Client: The target is an ABM domain-containing protein from Loktanella sp. IMCC34160.

Target sequence: MGRLLCRGPQGPAPAESAIRTVLGACGLMAKARLLVELDVRPDAAEAFVAMFRDEFISRSRTEAGCETYELWFEADRPARMTIIEVWSSAEDLDVHLAQDWFSVWAPKMEAAQATPLVVRRMVSAEN

Starting minibinder: QNPPYFSDDFFKALFRRYIRRARNAESPEQRARLVKIARLIQRALEKRGVDTSDLEEALEEAEQ

The predicted pose of the binder on its target:
């Protein structure tokens, strides 16, 4: 019974704590912003870009809350790609991930990668 | 740690998050919306061949 509910955490520095507070508040109303980093096998890159355009971009842009959905290439290493996504809410993103078509095509996207894709959830400084 | 993105475990964790939010919803309208999303996630798991009977029970409880 004598244990304090919250012992002084190995708390972050004050600036880090302020950032965490802002992110917590923004999570209630913030857009979902993703950078999906892709390391596409070079021999699969042309087919992947065509499939991504035809099956991911075309569908995603029609979905509620989709504000941005693009595929960018690293200029000097075009098999290194990034999907740029902005959704009006985390809920809209989660509905997108739960689409039937997404379950069909996401494994095919993963199979084109030389190393596992990396999803980075981002927060805008302006949000 | 976070499950691999798009894995069965990823979607199960997402489902549980929505159930918790629905249980703590501020209004019946918010609860209904959150339950609807959880049900979509359940359907995605079913298409992957996952038995979701536990999830159906949790959904029924959260909607009440």

Consultant: Every structure and outcome here is a computed prediction, and none rests on a binding measurement.

Client: The first step is Leu40Asp, in the binder's second helix, where the leucine rests against the target's Val95. What happens?

Consultant: The predicted effect is negative, so the starting design remains the parent sequence, on which the next edit is made. Asp40 only grazes target Val95 and Ala98, and binder Phe6 loses its contact with target Leu117. A charged carboxylate is probably a poor neighbour for this nonpolar patch.

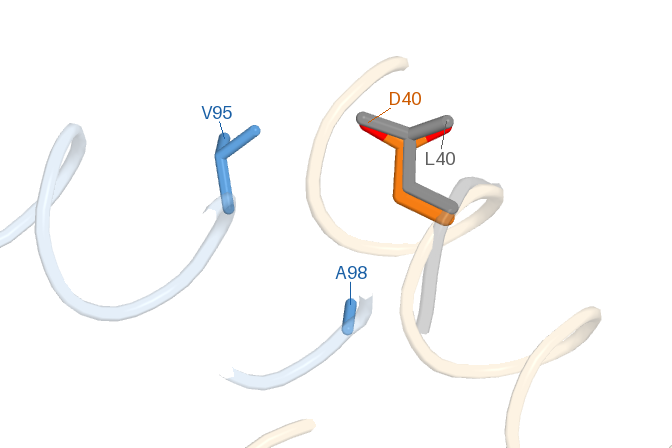
Leu40Asp is shown with the old side chain in gray, the new one in orange, and target Val95 and Ala98 in blue. The close-ups each come from a single predicted structure, whose polar contacts are dashed; some don't hold up in repeat predictions, and the text doesn't count them.

Client: In the binder's first helix, Tyr18 lies against target Glu91 and Asp94 and hydrogen-bonds to Asp94. How does Tyr18His fare?

Consultant: It has a negative predicted effect and is dropped. His18 still touches and hydrogen-bonds to Asp94 but no longer reaches Glu91. The smaller, more polar ring may cover this surface less well.

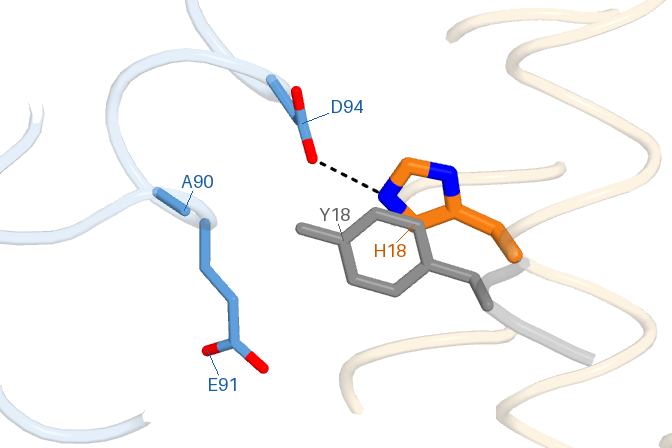
Tyr18His appears beside target Ala90, Glu91 and Asp94.

Client: What about Tyr18Ile, replacing the same contacts with an aliphatic side chain?

Consultant: The predicted effect is about neutral, and the parent sequence keeps tyrosine. Ile18 touches Asp94 without a hydrogen bond, and the interface rearranges. Binder Leu14 meets target Leu97 and binder Arg21 forms a salt bridge with Asp94, while binder Phe11, Leu40 and Ala44 lose target Leu97, Val95 and Ala98, respectively. The gains may offset the losses, and the hydrogen bond appears dispensable.

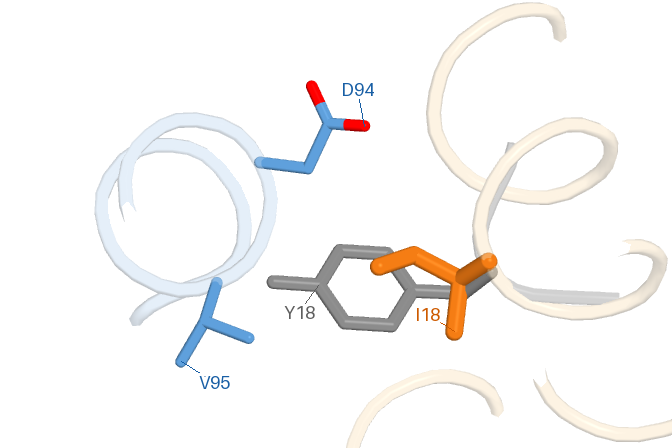
Tyr18Ile is shown near target Asp94 and Val95, with the old binder laid onto the new pose.

Client: Arg33, in the binder's second helix, makes a salt bridge with target Glu91. What does Arg33Asn do?

Consultant: The predicted effect is strongly negative, and arginine stays. The variant cannot be placed on the target with confidence, so there are no contacts to interpret. Losing a long, positive side chain near Glu91 is a plausible cause, though asparagine is also less suited to a helix.

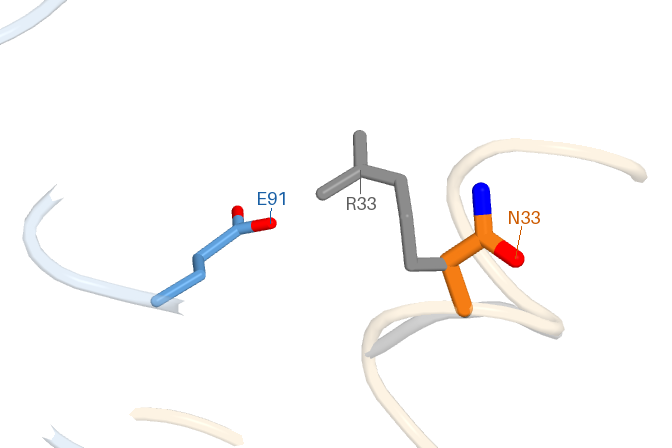
Arg33Asn is shown near target Glu91, with the variant laid onto the earlier design's pose.

Client: Binder Arg17, in the first helix, has no consistent contact with the target. And Arg17Lys?

Consultant: Here the predicted effect is positive, and the edit enters the parent sequence. Lys17 forms a salt bridge with target Asp94. Since the charge is unchanged, lysine's length and shape probably place it better against that carboxylate.

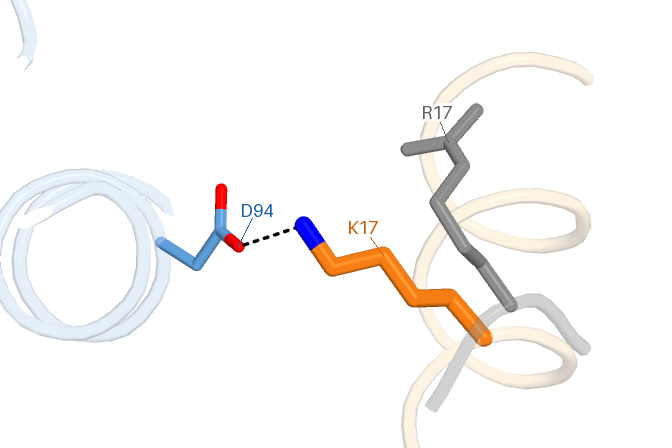
Arg17Lys appears with target Asp94.

Client: The next step is Ala44Leu, in the binder's second helix, where the alanine sits against target Ala98. What is the result?

Consultant: The prediction is negative, so alanine is retained. Leu44 still touches Ala98, and binder Leu40 now does too, but the salt bridge from binder Arg33 to target Glu91 disappears. The extra bulk may shift how the helix sits.

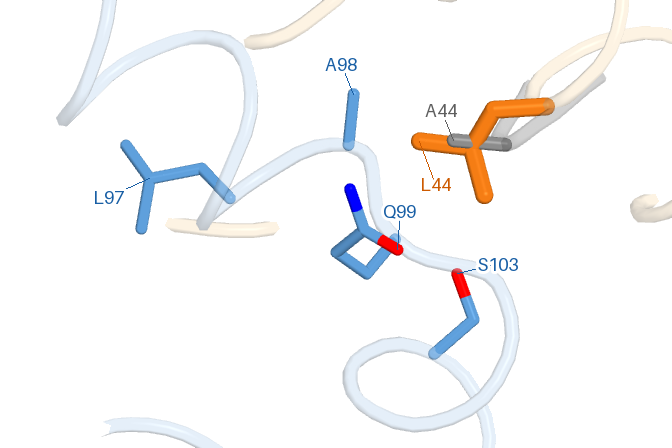
Ala44Leu is drawn among target Leu97, Ala98, Gln99 and Ser103.

Client: Leu14, in the binder's first helix, leans on target Asp94. How does Leu14Thr compare?

Consultant: The prediction is essentially unchanged, and leucine stays. Thr14 also touches Asp94, which suggests that a smaller, partly polar side chain can do the same job.

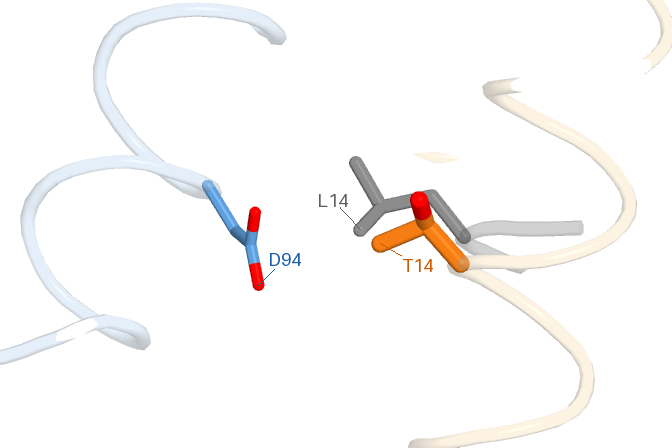
Leu14Thr is shown next to target Asp94.

Client: Back at binder Arg33 and its salt bridge to target Glu91, what comes of Arg33Lys?

Consultant: The predicted effect is roughly neutral, and the edit is not adopted. Lys33 has no persistent target contact, so the bridge itself seems unnecessary. Set beside asparagine, this suggests that positive charge in the area, or a side chain comfortable in a helix, is what matters.

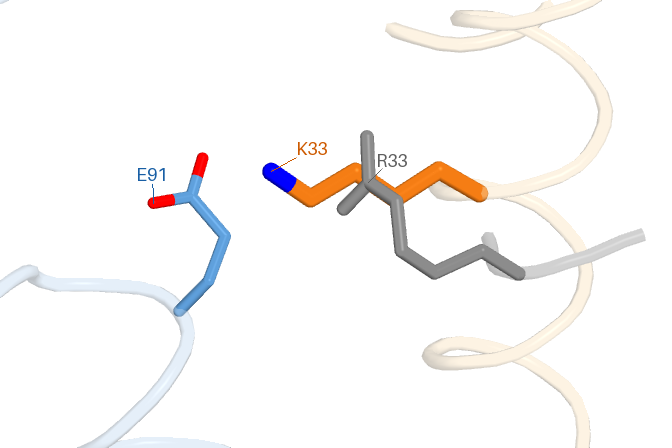
Arg33Lys is drawn with target Glu91.

Client: Tyr18Arg replaces the binder ring that touches target Glu91 and hydrogen-bonds to Asp94. What follows?

Consultant: A large negative effect is predicted, so tyrosine remains. Arg18 touches Asp94 and forms a salt bridge with it, and binder Ile37 also reaches Asp94. However, binder Lys17 loses its bridge to Asp94, and binder Arg33 its bridge to Glu91. Another positive charge may compete with those already gathered around these acids.

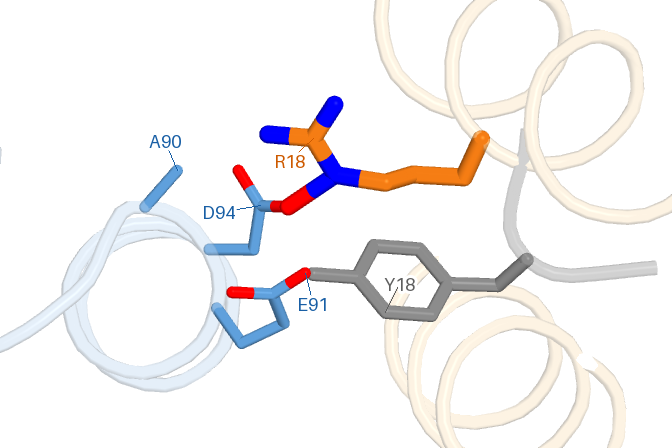
Tyr18Arg appears alongside target Ala90, Glu91 and Asp94.

Client: Ile37, in the binder's second helix, nestles against target Glu91 and Val95. What about Ile37Phe?

Consultant: Its predicted effect is strongly negative, and it is discarded. No reliable arrangement of the complex emerges. The likeliest reading is that the rigid ring does not fit the space isoleucine occupies.

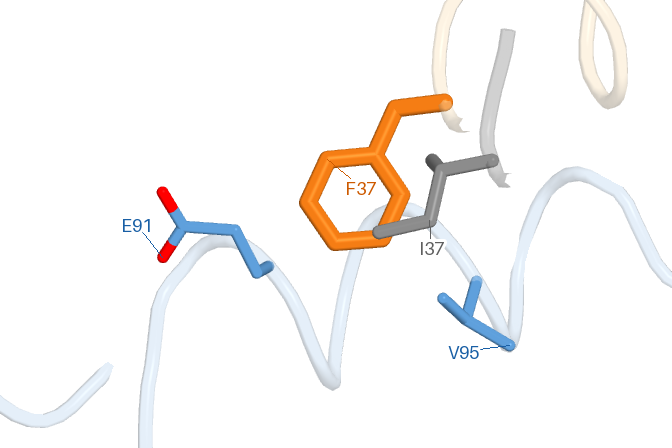
Ile37Phe is shown with target Glu91 and Val95.

Client: Lys17Glu reverses the charge of the binder residue paired with target Asp94. How does that go?

Consultant: The effect is predicted to be negative, and the parent sequence keeps lysine. Glu17 makes no lasting contact with the target. The salt bridge is gone, and the two acids probably repel each other.

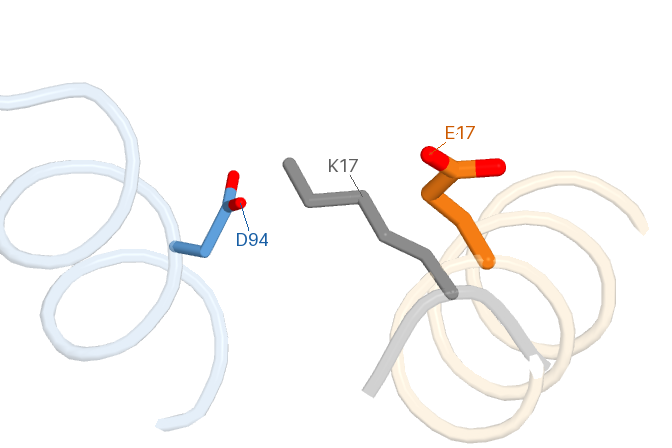
Lys17Glu appears near target Asp94.

Client: What does Leu14Phe do to the binder, where leucine contacts target Asp94?

Consultant: This step comes out strongly negative in the prediction, so leucine stays. The binder's placement becomes uncertain. Given that threonine is tolerated, the position seems to have a size limit that phenylalanine exceeds.

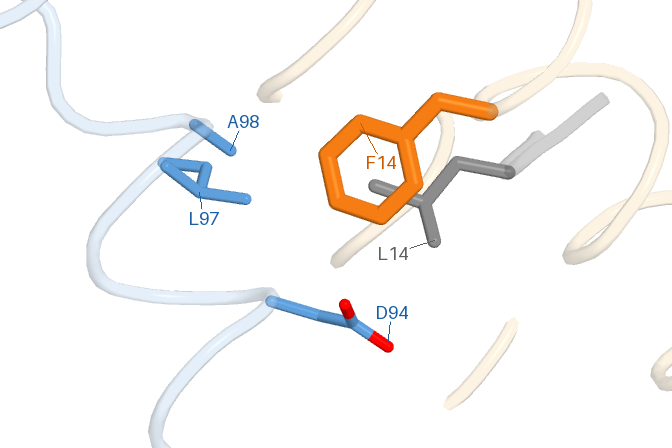
Leu14Phe is drawn with target Asp94, Leu97 and Ala98.

Client: Phe11, in the binder's first helix, rests on target Leu97. What happens with Phe11Tyr?

Consultant: The predicted effect is positive, and Tyr11 joins Lys17 in the parent sequence. Tyrosine keeps the contact with Leu97 and adds a hydrogen bond to that residue's backbone. Its hydroxyl probably provides a polar anchor without sacrificing the ring's packing.

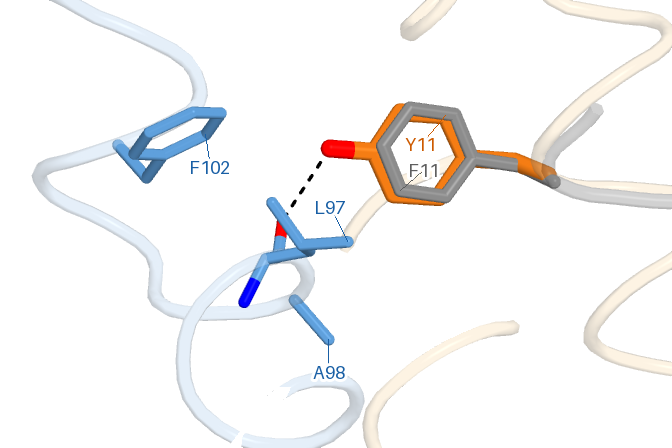
Phe11Tyr is shown beside target Leu97, Ala98 and Phe102.

Client: Lys47, in the binder's second helix, lies against target Asp100. How does Lys47Ile turn out?

Consultant: It has a positive predicted effect and is carried forward. Ile47 touches both Asp100 and target Ser103, and binder Arg43 now meets Asp100, although binder Leu40 loses target Val95. Lysine shows no salt bridge here, so a branched nonpolar side chain may give up little while fitting more closely and letting Arg43 approach.

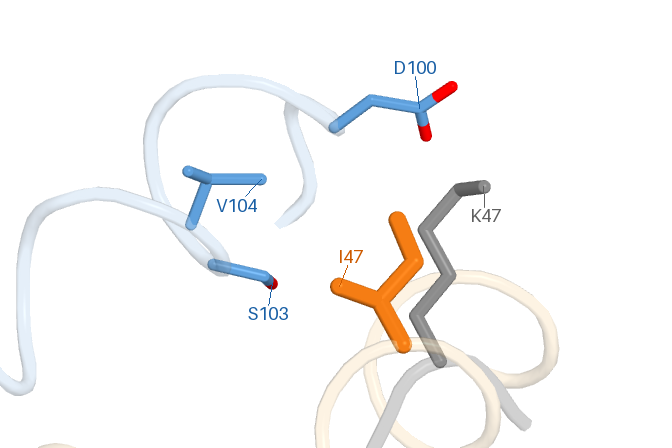
Lys47Ile appears with target Asp100, Ser103 and Val104.

Client: Binder Tyr11 touches target Leu97 and hydrogen-bonds to its backbone. What about Tyr11Leu?

Consultant: The prediction is negative, and tyrosine is kept. Leu11 only brushes Leu97, and the hydrogen bond is lost. Being hydrophobic is apparently not enough here without the ring's reach and its hydroxyl.

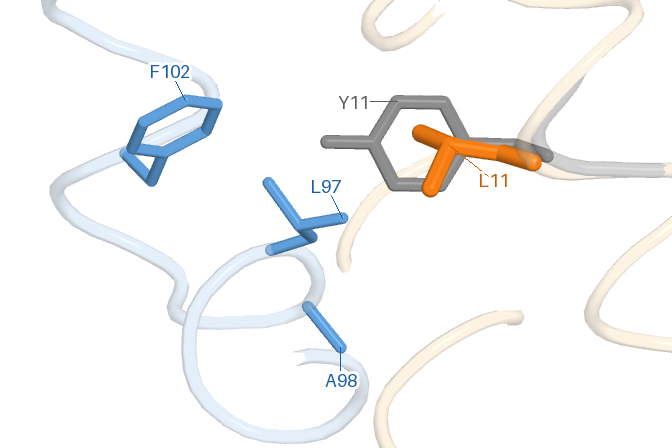
Tyr11Leu is drawn near target Leu97, Ala98 and Phe102.

Client: In the present parent sequence, binder Arg33 still pairs with target Glu91. What does Arg33Lys do in this setting?

Consultant: The predicted effect is about neutral, so arginine remains. This time Lys33 does form the salt bridge with Glu91. Lysine thus matches arginine with or without the bridge, which suggests that the kind of side chain matters more than that particular pairing.

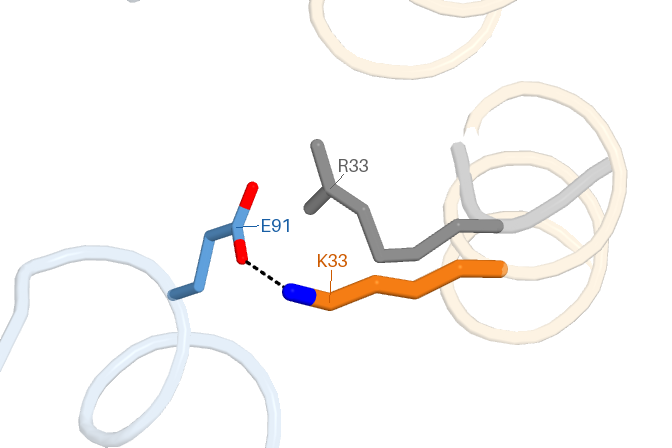
Arg33Lys is shown beside target Glu91.

Client: Which design is best overall?

Consultant: It is the one carrying Phe11Tyr, Arg17Lys and Lys47Ile. Relative to the start, the predicted effect is strongly positive, and its interface is modelled with confidence.

Final sequence: QNPPYFSDDFYKALFRKYIRRARNAESPEQRARLVKIARLIQRALEIRGVDTSDLEEALEEAEQ

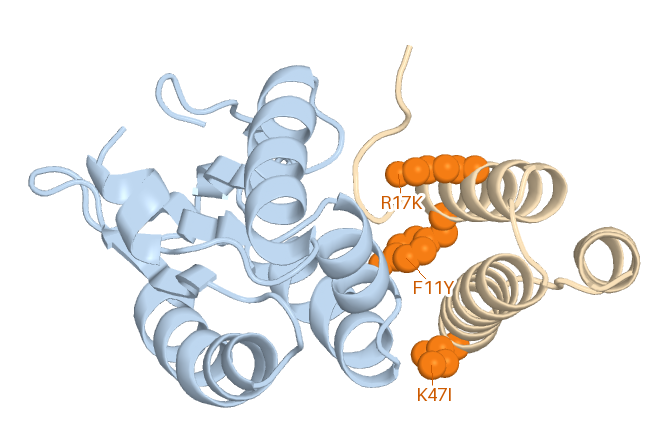
The whole final complex shows the target in pale blue and the binder in pale orange, with side chains that differ from the start as orange spheres.

Client: So what does this target want from a binder?

Consultant: The predictions favor aromatic side chains on its nonpolar surface. In the binder's loop, Tyr5 covers target Leu97 and Val119, and Phe6 covers target Phe102, Met109, Glu110 and Leu117, while binder Phe10 also meets Leu97. No edit tests those three. At binder position 11, tyrosine does best, probably because it both packs against Leu97 and bonds to its backbone.

Around the target's acids, the predictions favor well-placed positive charges on the binder: Lys17 at Asp94, and arginine or lysine at position 33 near Glu91. Binder Arg21 bridges to Glu91, Arg43 bridges to target Asp100, and Arg48 touches target Ser103, though these too are untested. Close packing completes the interface, with binder Tyr18 or Ile18, Leu14 or Thr14, Ile37 against target Val95, a small Ala44 against target Ala98, and Ile47 against Asp100 and Ser103.

In the binder, the predictions weigh most heavily against phenylalanine at 14 or 37, arginine at 18 and asparagine at 33. They also disfavor glutamate at 17, aspartate at 40, histidine at 18, and leucine at 11 or 44.